# A nanobody against a CPCC family cysteine-rich protein

The target is a CPCC family cysteine-rich protein from Streptomycetaceae, possibly a single domain of it, and the binder is a 118-residue nanobody.

Target sequence: MSDRYPCPCCGHRVLDAMPGSYEICPVCFWEDDGVQFRWPTIAGGANKVSLIEAQRNCQDFGACDEHGRRYVRLRPRISRSTPPGAPST

Starting nanobody: QVQLVEYGGGSVQAGGYLRLSCVASGSDFRFWSYGWYRQAPGKERELVASITVTDTITYADSVKGRFTISRDNAKNTVYLQMNSLKPEDTAVYYCAARKGQRGRRLYWGQGTQVTVSS

Predicted complex (target, then binder):
Amino acid sequence: MSDRYPCPCCGHRVLDAMPGSYEICPVCFWEDDGVQFRWPTIAGGANKVSLIEAQRNCQDFGACDEHGRRYVRLRPRISRSTPPGAPST
Amino acid sequence: QVQLVEYGGGSVQAGGYLRLSCVASGSDFRFWSYGWYRQAPGKERELVASITVTDTITYADSVKGRFTISRDNAKNTVYLQMNSLKPEDTAVYYCAARKGQRGRRLYWGQGTQVTVSS
């Protein structure tokens, strides 16, 4: 048994480590860049878009950006109220 | 923890070919990036080829047109097809892996010897 951590972008508990691991979320394709987690408006890290933009993209089309859509499995449309992963506050 | 095991090394004559395989376990294979490095005696380890999560490929200039990297996500395996081998290709070849596309830590296999005789 191990705890899973929420993806900072989509909120699904699918990551194996605390933020900063560079793990890619299999749900939304967000790469866990610790700088973008700490400063969620910074673009151009491991992800081209900022965390805030990625969270909006996740709500809109289920991936951190348009490029990432082809690398992840889209969710069935049963519920759209998956909470996003919270940035540090 | 990710573990990498290389296969397919051996001895061949110049002009020959070999295919190396690297089998990965303990990772979510499709969301890791992989590469082949080599180290000849007395030299520093150098990148030969790499392939990212999104299949962006890079080759060292010395192997372009002769070597091909590929990955098979269903088999958790990375390949290096080595054609037109030269004695200068003699080295220990290592598989390497990193998380995502920008993970800083490289994880290494134990290496496999490739020897190309003239």

Residues are numbered sequentially along each chain, not by an antibody scheme. All structures and outcomes here are computed predictions, untested by experiment.

The starting design engages the target with all three CDR loops. Phe31 of CDR1 rests on the target's Ile24, Pro26 and Phe29. From CDR2, Val53 meets the target's Ile24 and Phe29, and Thr54 its Phe29 and Tyr71. In CDR3, the backbone at Gln101 and Arg102 hydrogen-bonds to target Glu31, while Arg102 and Arg104 lie against target Tyr22.

Each design makes a substitution in the nanobody and is compared with the baseline, the best design up to that point.

## Phe31→Ile

Isoleucine replaces the CDR1 ring that covers the target's Ile24, Pro26 and Phe29. This is predicted to weaken binding greatly, and the nanobody has no reliable placement. Isoleucine is also hydrophobic, but its short, branched shape probably cannot span the patch as a flat ring does.

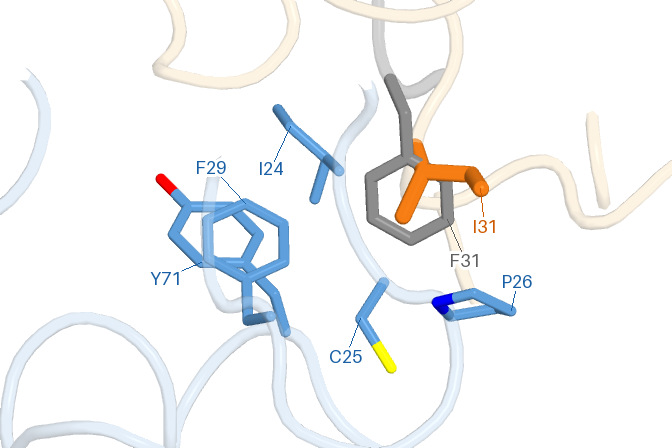
Phe31→Ile near target Ile24, Pro26, Phe29 and Tyr71, with the old side chain gray, the new one orange and target residues blue. Dashes in these pictures mark polar contacts in a single prediction; some don't hold up in repeat predictions, and the text doesn't count them.

## Arg104→His

Arg104, in CDR3, leans on target Tyr22. With histidine in its place, predicted binding is essentially unchanged. The imidazole keeps that contact and adds a hydrogen bond to the tyrosine, which may simply replace a bond to water. Arginine stays.

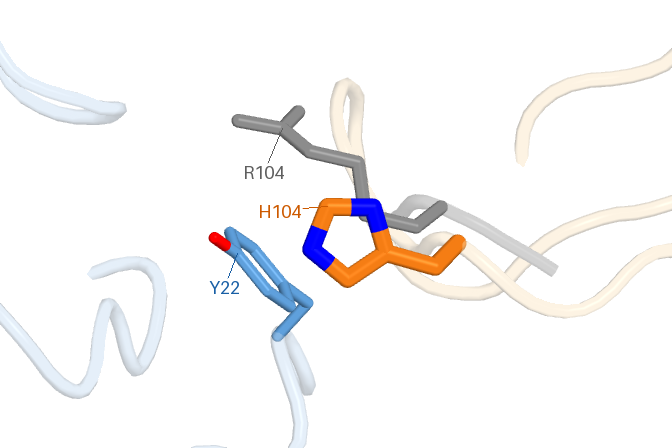
Arg104→His beside target Tyr22.

## Gly100→Leu

Gly100, in CDR3, only grazes the target's Tyr22, Ile24 and Glu31. Leucine here is predicted to weaken binding severely, leaving the complex without a well-defined arrangement. The loop may pass too close to the target to fit a side chain, or may need a backbone conformation that favors glycine.

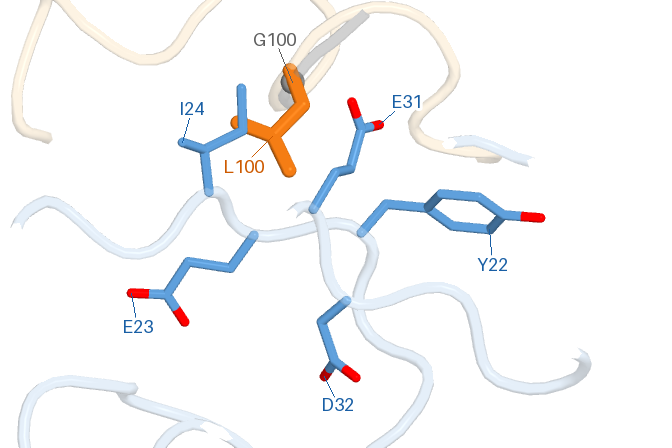
Gly100→Leu overlaid on the baseline pose, with target Tyr22, Ile24 and Glu31.

## Phe31→Tyr

This substitution adds a hydroxyl to the ring lying on the target's Ile24, Pro26 and Phe29. It is predicted to strengthen binding, and the design becomes the baseline.

Tyr31 keeps the original packing, extends it to target Arg73 and hydrogen-bonds to the backbone of target Tyr71 and Arg73. Elsewhere, the nanobody's Asp28 gains a salt bridge with Arg73, and its Lys99 meets target Glu23. The hydroxyl plausibly anchors the ring at the polar edge of the hydrophobic patch, helping neighboring residues settle.

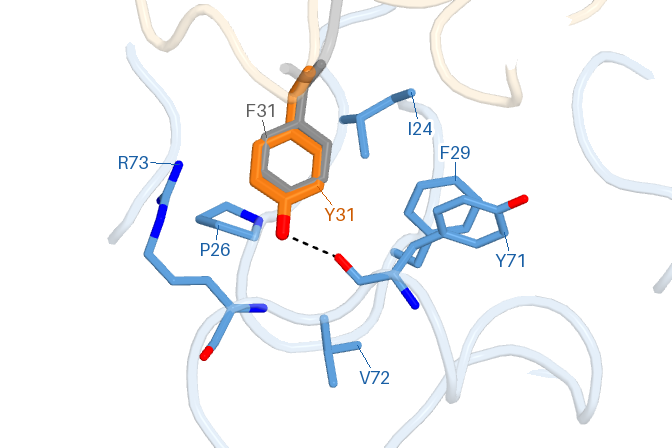
Phe31→Tyr among target Ile24, Pro26, Phe29, Tyr71 and Arg73.

## Tyr31→Ala

Tyr31 now links the target's hydrophobic patch to the backbone at Tyr71 and Arg73. Cutting it back to alanine is predicted to weaken binding drastically, and no trustworthy pose emerges. A methyl group presumably leaves the patch uncovered and the backbone out of reach.

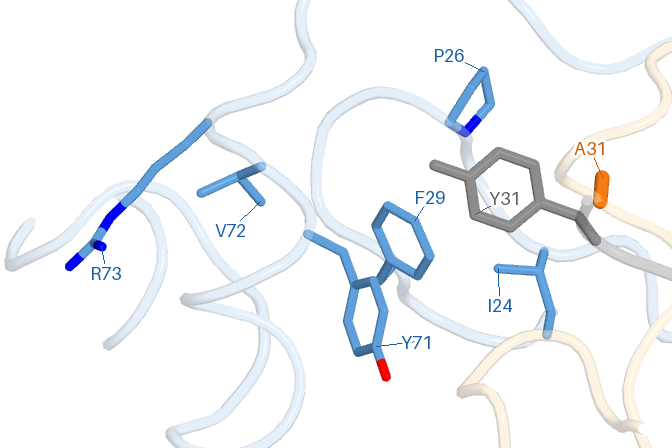
Tyr31→Ala with target Ile24, Pro26, Phe29, Tyr71 and Arg73.

## Arg30→Gln

Arg30, in CDR1, makes only glancing contact with the target's Tyr71 and Arg73. Glutamine is predicted to strengthen binding, so it joins Tyr31 in the baseline.

Gln30 touches the same residues just as lightly, and the nanobody's Lys99 loses its contact with target Glu23, so the contacts do not explain the gain. One possibility is that removing a positive charge eases repulsion from target Arg73.

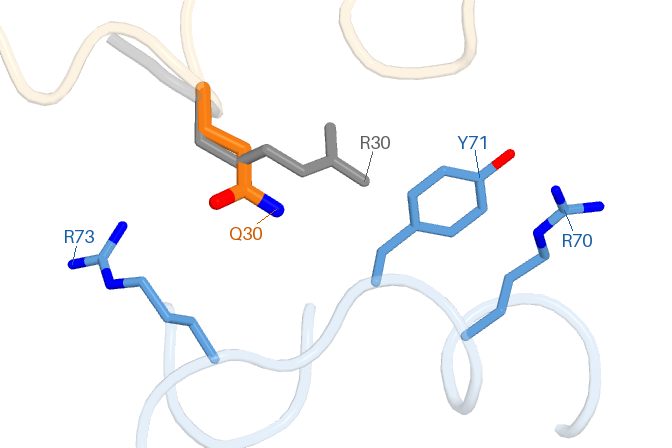
Arg30→Gln near target Arg70, Tyr71 and Arg73.

## Tyr31→Asp

Aspartate puts a negative charge where the tyrosine packs against the target's Ile24, Pro26, Phe29 and Arg73. The prediction is for much weaker binding, with the nanobody's position left uncertain. Although the arginine is nearby, a short carboxylate is probably a poor substitute for a ring on this largely nonpolar surface.

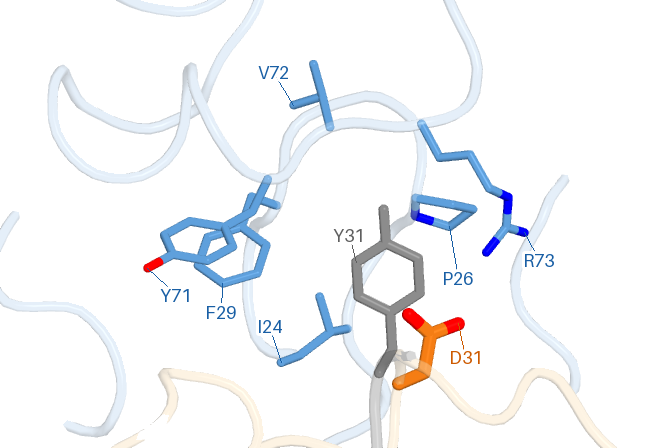
Tyr31→Asp overlaid on the baseline pose, with target Ile24, Pro26, Phe29 and Arg73.

## Val53→Pro

Val53, in CDR2, sits against the target's Ile24 and Phe29. Proline leaves predicted binding about where it was. It keeps the Ile24 contact but loses Phe29, while the nanobody's Gln101 gains a hydrogen bond to target Glu31. These changes may offset each other, and valine is retained.

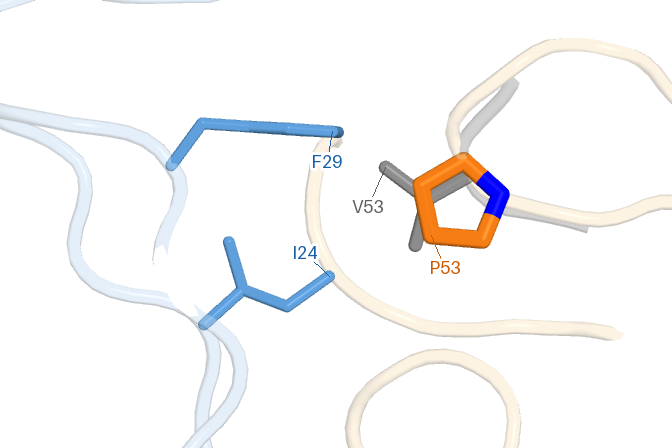
Val53→Pro beside target Ile24 and Phe29.

## Asp28→Thr

Asp28, in CDR1, forms the salt bridge with target Arg73. Exchanging it for threonine is predicted to weaken binding sharply. Thr28 makes no persistent contact with the target, suggesting that a neutral, branched side chain cannot reproduce aspartate's particular fit to the arginine.

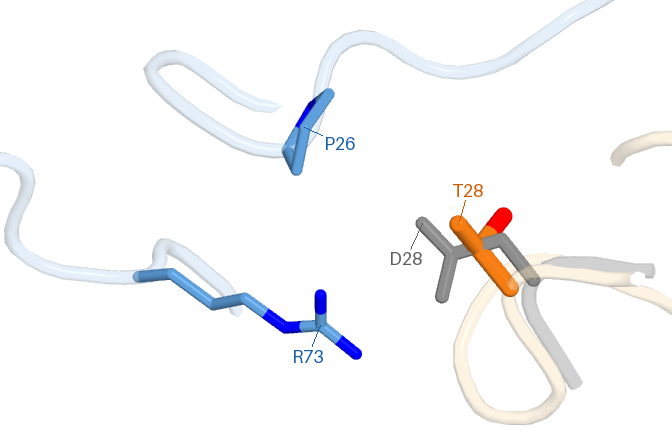
Asp28→Thr near target Pro26 and Arg73.

## Tyr31→Ser

Serine offers a hydroxyl, like the tyrosine that bonds to the target backbone at Tyr71 and Arg73. Predicted binding is far weaker, and the docking becomes unreliable. The hydroxyl seems useful only with a ring to carry it across the hydrophobic patch.

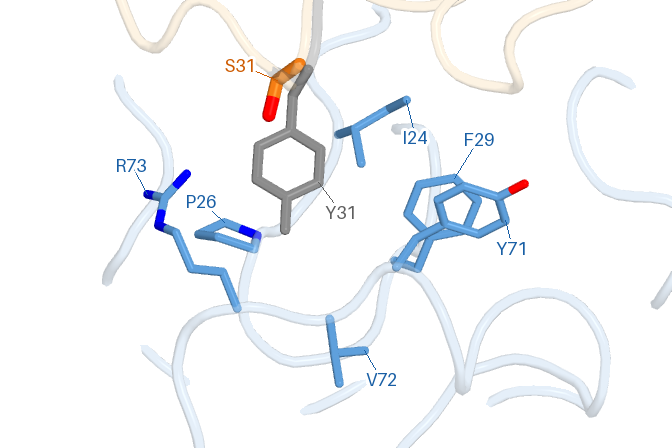
Tyr31→Ser overlaid on the baseline pose, with target Ile24, Pro26, Phe29, Tyr71 and Arg73.

## Gly100→Arg

Arginine brings a positive charge to the position skimming the target's Tyr22, Ile24 and Glu31. It is predicted to weaken binding heavily, and yields no convincing complex. Any attraction to the glutamate is apparently outweighed by the difficulty of fitting a side chain here.

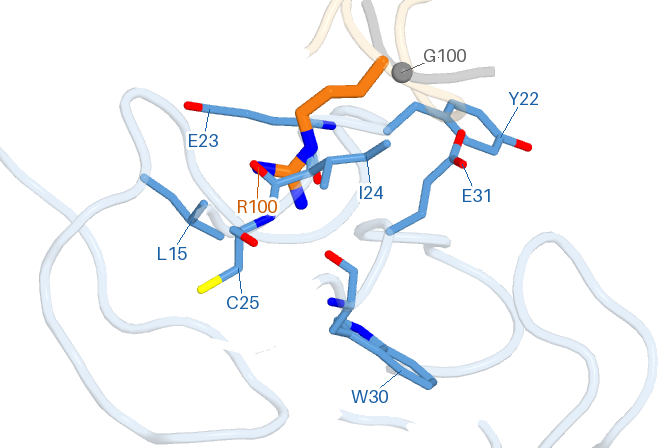
Gly100→Arg overlaid on the baseline pose, with target Tyr22, Glu23, Ile24, Trp30 and Glu31.

## Gly100→Asp

The same glycine, close to target Tyr22, Ile24 and Glu31, now becomes a short acidic residue. This too is predicted to weaken binding greatly, with no settled pose. Repulsion from Glu31 could contribute, but similar results with nonpolar, basic and acidic side chains point to space or backbone geometry.

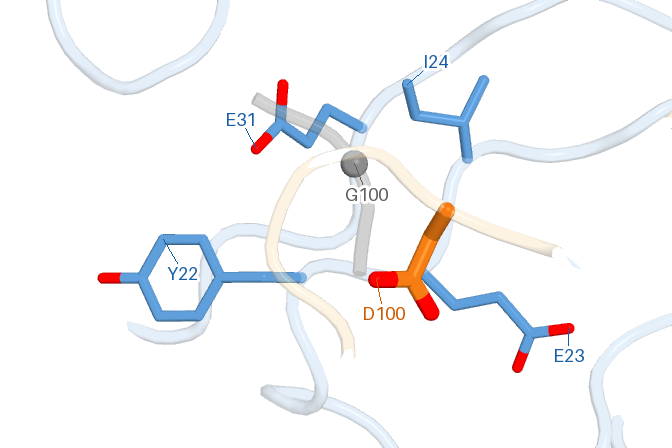
Gly100→Asp with target Tyr22, Glu23, Ile24 and Glu31.

## Asp28→Glu

Glutamate lengthens the side chain paired with target Arg73 by one methylene. The substitution is predicted to weaken binding substantially.

The salt bridge survives, but the nanobody's Tyr31 no longer packs against Arg73. The longer acid may hold the arginine in a different position, which implies that the geometry of the pair matters as well as its charge.

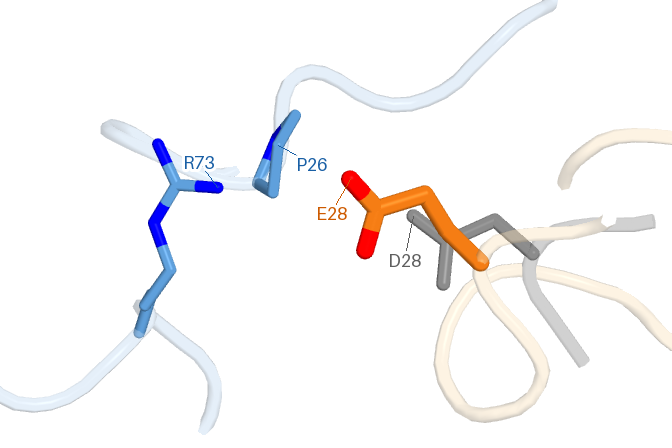
Asp28→Glu near target Pro26 and Arg73.

## Asp28→Gly

Glycine removes the side chain that pairs with target Arg73 altogether. A large loss of binding is predicted, and Gly28 has no lasting contact with the target. The arginine loses its well-placed partner, and CDR1 may also become more flexible.

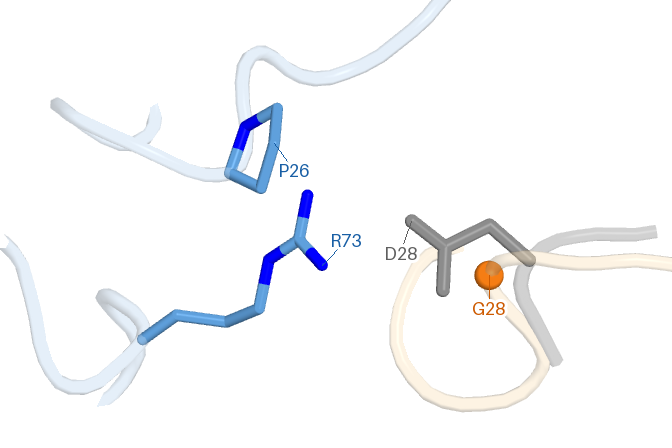
Asp28→Gly near target Pro26 and Arg73.

## Tyr31→Gln

Glutamine offers some length and a hydrogen-bonding tip in place of the tyrosine spanning target Ile24, Pro26, Phe29 and Arg73. It is predicted to weaken binding severely, and the binding mode is left unresolved. Only aromatic residues have supported this position, so their broad, rigid face is probably what the patch needs.

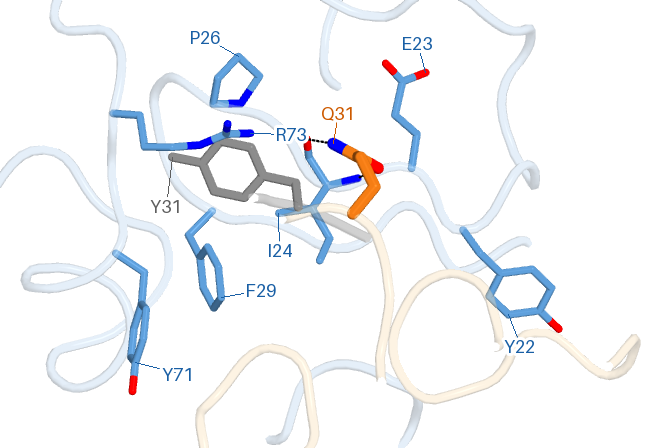
Tyr31→Gln among target Ile24, Pro26, Phe29, Tyr71 and Arg73.

## Arg102→Asn

Arg102, in CDR3, lies against the target's Tyr22 and Ala46. It hydrogen-bonds to the backbone of target Gly45 and, through its own backbone, to target Glu31. Asparagine is predicted to strengthen binding and is carried into the baseline.

Asn102 gives up Gly45 and Ala46 but keeps the Tyr22 contact and the backbone bond to Glu31. It also packs against that glutamate and hydrogen-bonds to it through the side chain. A compact amide may secure the carboxylate at a lower cost in flexibility than a long arginine reaching farther away.

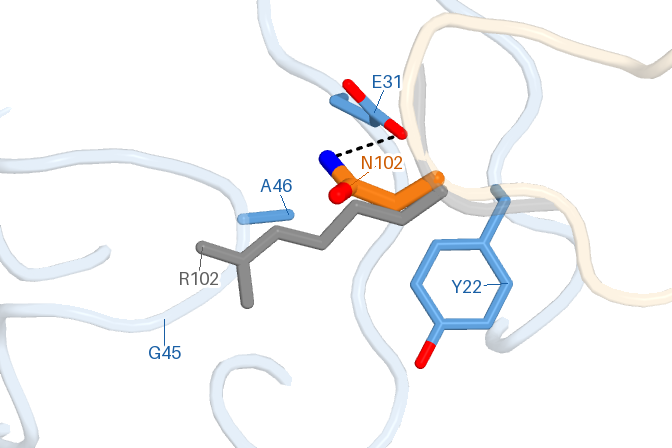
Arg102→Asn with target Tyr22, Glu31, Gly45 and Ala46.

## Gln101→Ser

Gln101 holds target Glu31 through a backbone hydrogen bond. Shortening it to serine makes little difference to predicted binding. The bond persists, as suits an interaction that does not use the side chain, and the baseline keeps glutamine.

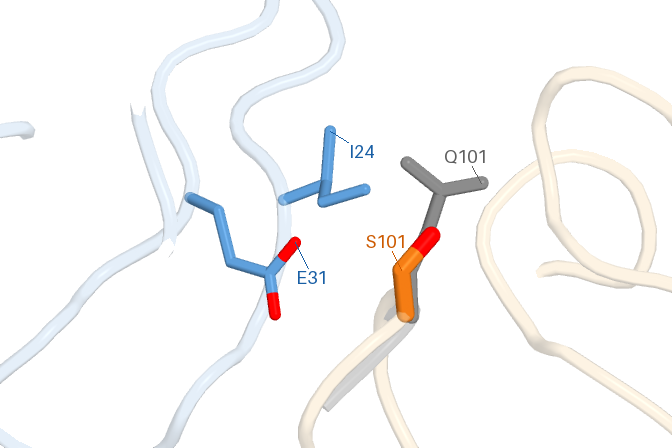
Gln101→Ser near target Ile24 and Glu31.

## Gly103→Lys

Gly103, in CDR3, brushes the target's Tyr22 and Glu31. Lysine is predicted to weaken binding greatly, and the nanobody cannot be placed with confidence. A side chain here may crowd Tyr22 or distort the loop that presents the preceding residues to Glu31.

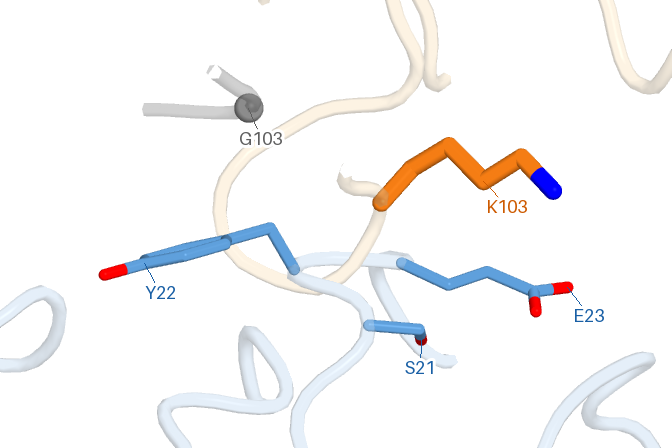
Gly103→Lys overlaid on the baseline pose, with target Ser21, Tyr22 and Glu23.

## Gly103→His

Histidine introduces a ring at the same lightly touching position beside target Tyr22 and Glu31. It is predicted to weaken binding, though less than lysine. His103 does pack against Tyr22, but that contact apparently fails to repay the loss of glycine's small size or backbone freedom. Glycine stays.

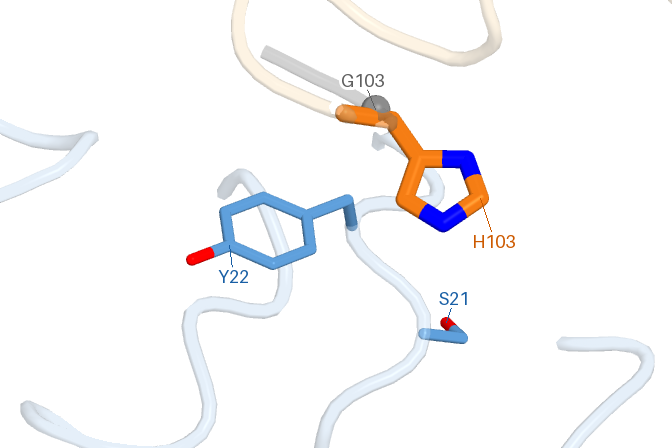
Gly103→His beside target Ser21 and Tyr22.

## The resulting design

The best design carries Arg30→Gln/Phe31→Tyr/Arg102→Asn and is predicted to bind much more strongly than the starting nanobody, although confidence in its modelled interface is only moderate. In this complex, Gln30 hydrogen-bonds to the backbone of target Tyr71, and Lys99 again touches target Glu23.

Final sequence: QVQLVEYGGGSVQAGGYLRLSCVASGSDFQYWSYGWYRQAPGKERELVASITVTDTITYADSVKGRFTISRDNAKNTVYLQMNSLKPEDTAVYYCAARKGQNGRRLYWGQGTQVTVSS

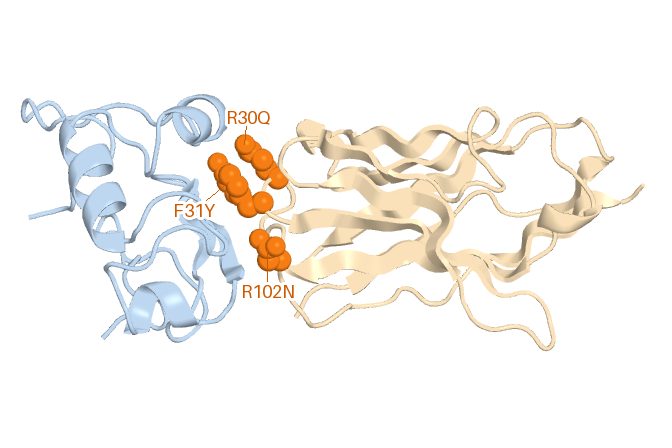
The whole final complex, with the target pale blue, the nanobody pale orange and the side chains that differ from the start as orange spheres.

## What this target wants from a binder

The predictions favor an aromatic ring at nanobody position 31, covering the target's Ile24, Pro26 and Phe29. Tyrosine does best, its hydroxyl reaching the target backbone at Tyr71 and Arg73. Nearby, they favor aspartate specifically at position 28 to pair with Arg73, and neutral glutamine over arginine at 30. CDR2 adds packing around target Phe29 through Val53 and Thr54.

In CDR3, the predictions favor a backbone that bonds to target Glu31 at positions 101 and 102, with the short amide of Asn102 reinforcing it and glycines at 100 and 103 on either side. Positions 53, 101 and 104 each tolerate the one alternative tried, without gain.

The changes to avoid are a nonaromatic residue at 31, a longer or uncharged residue at 28, and a side chain on either of those glycines.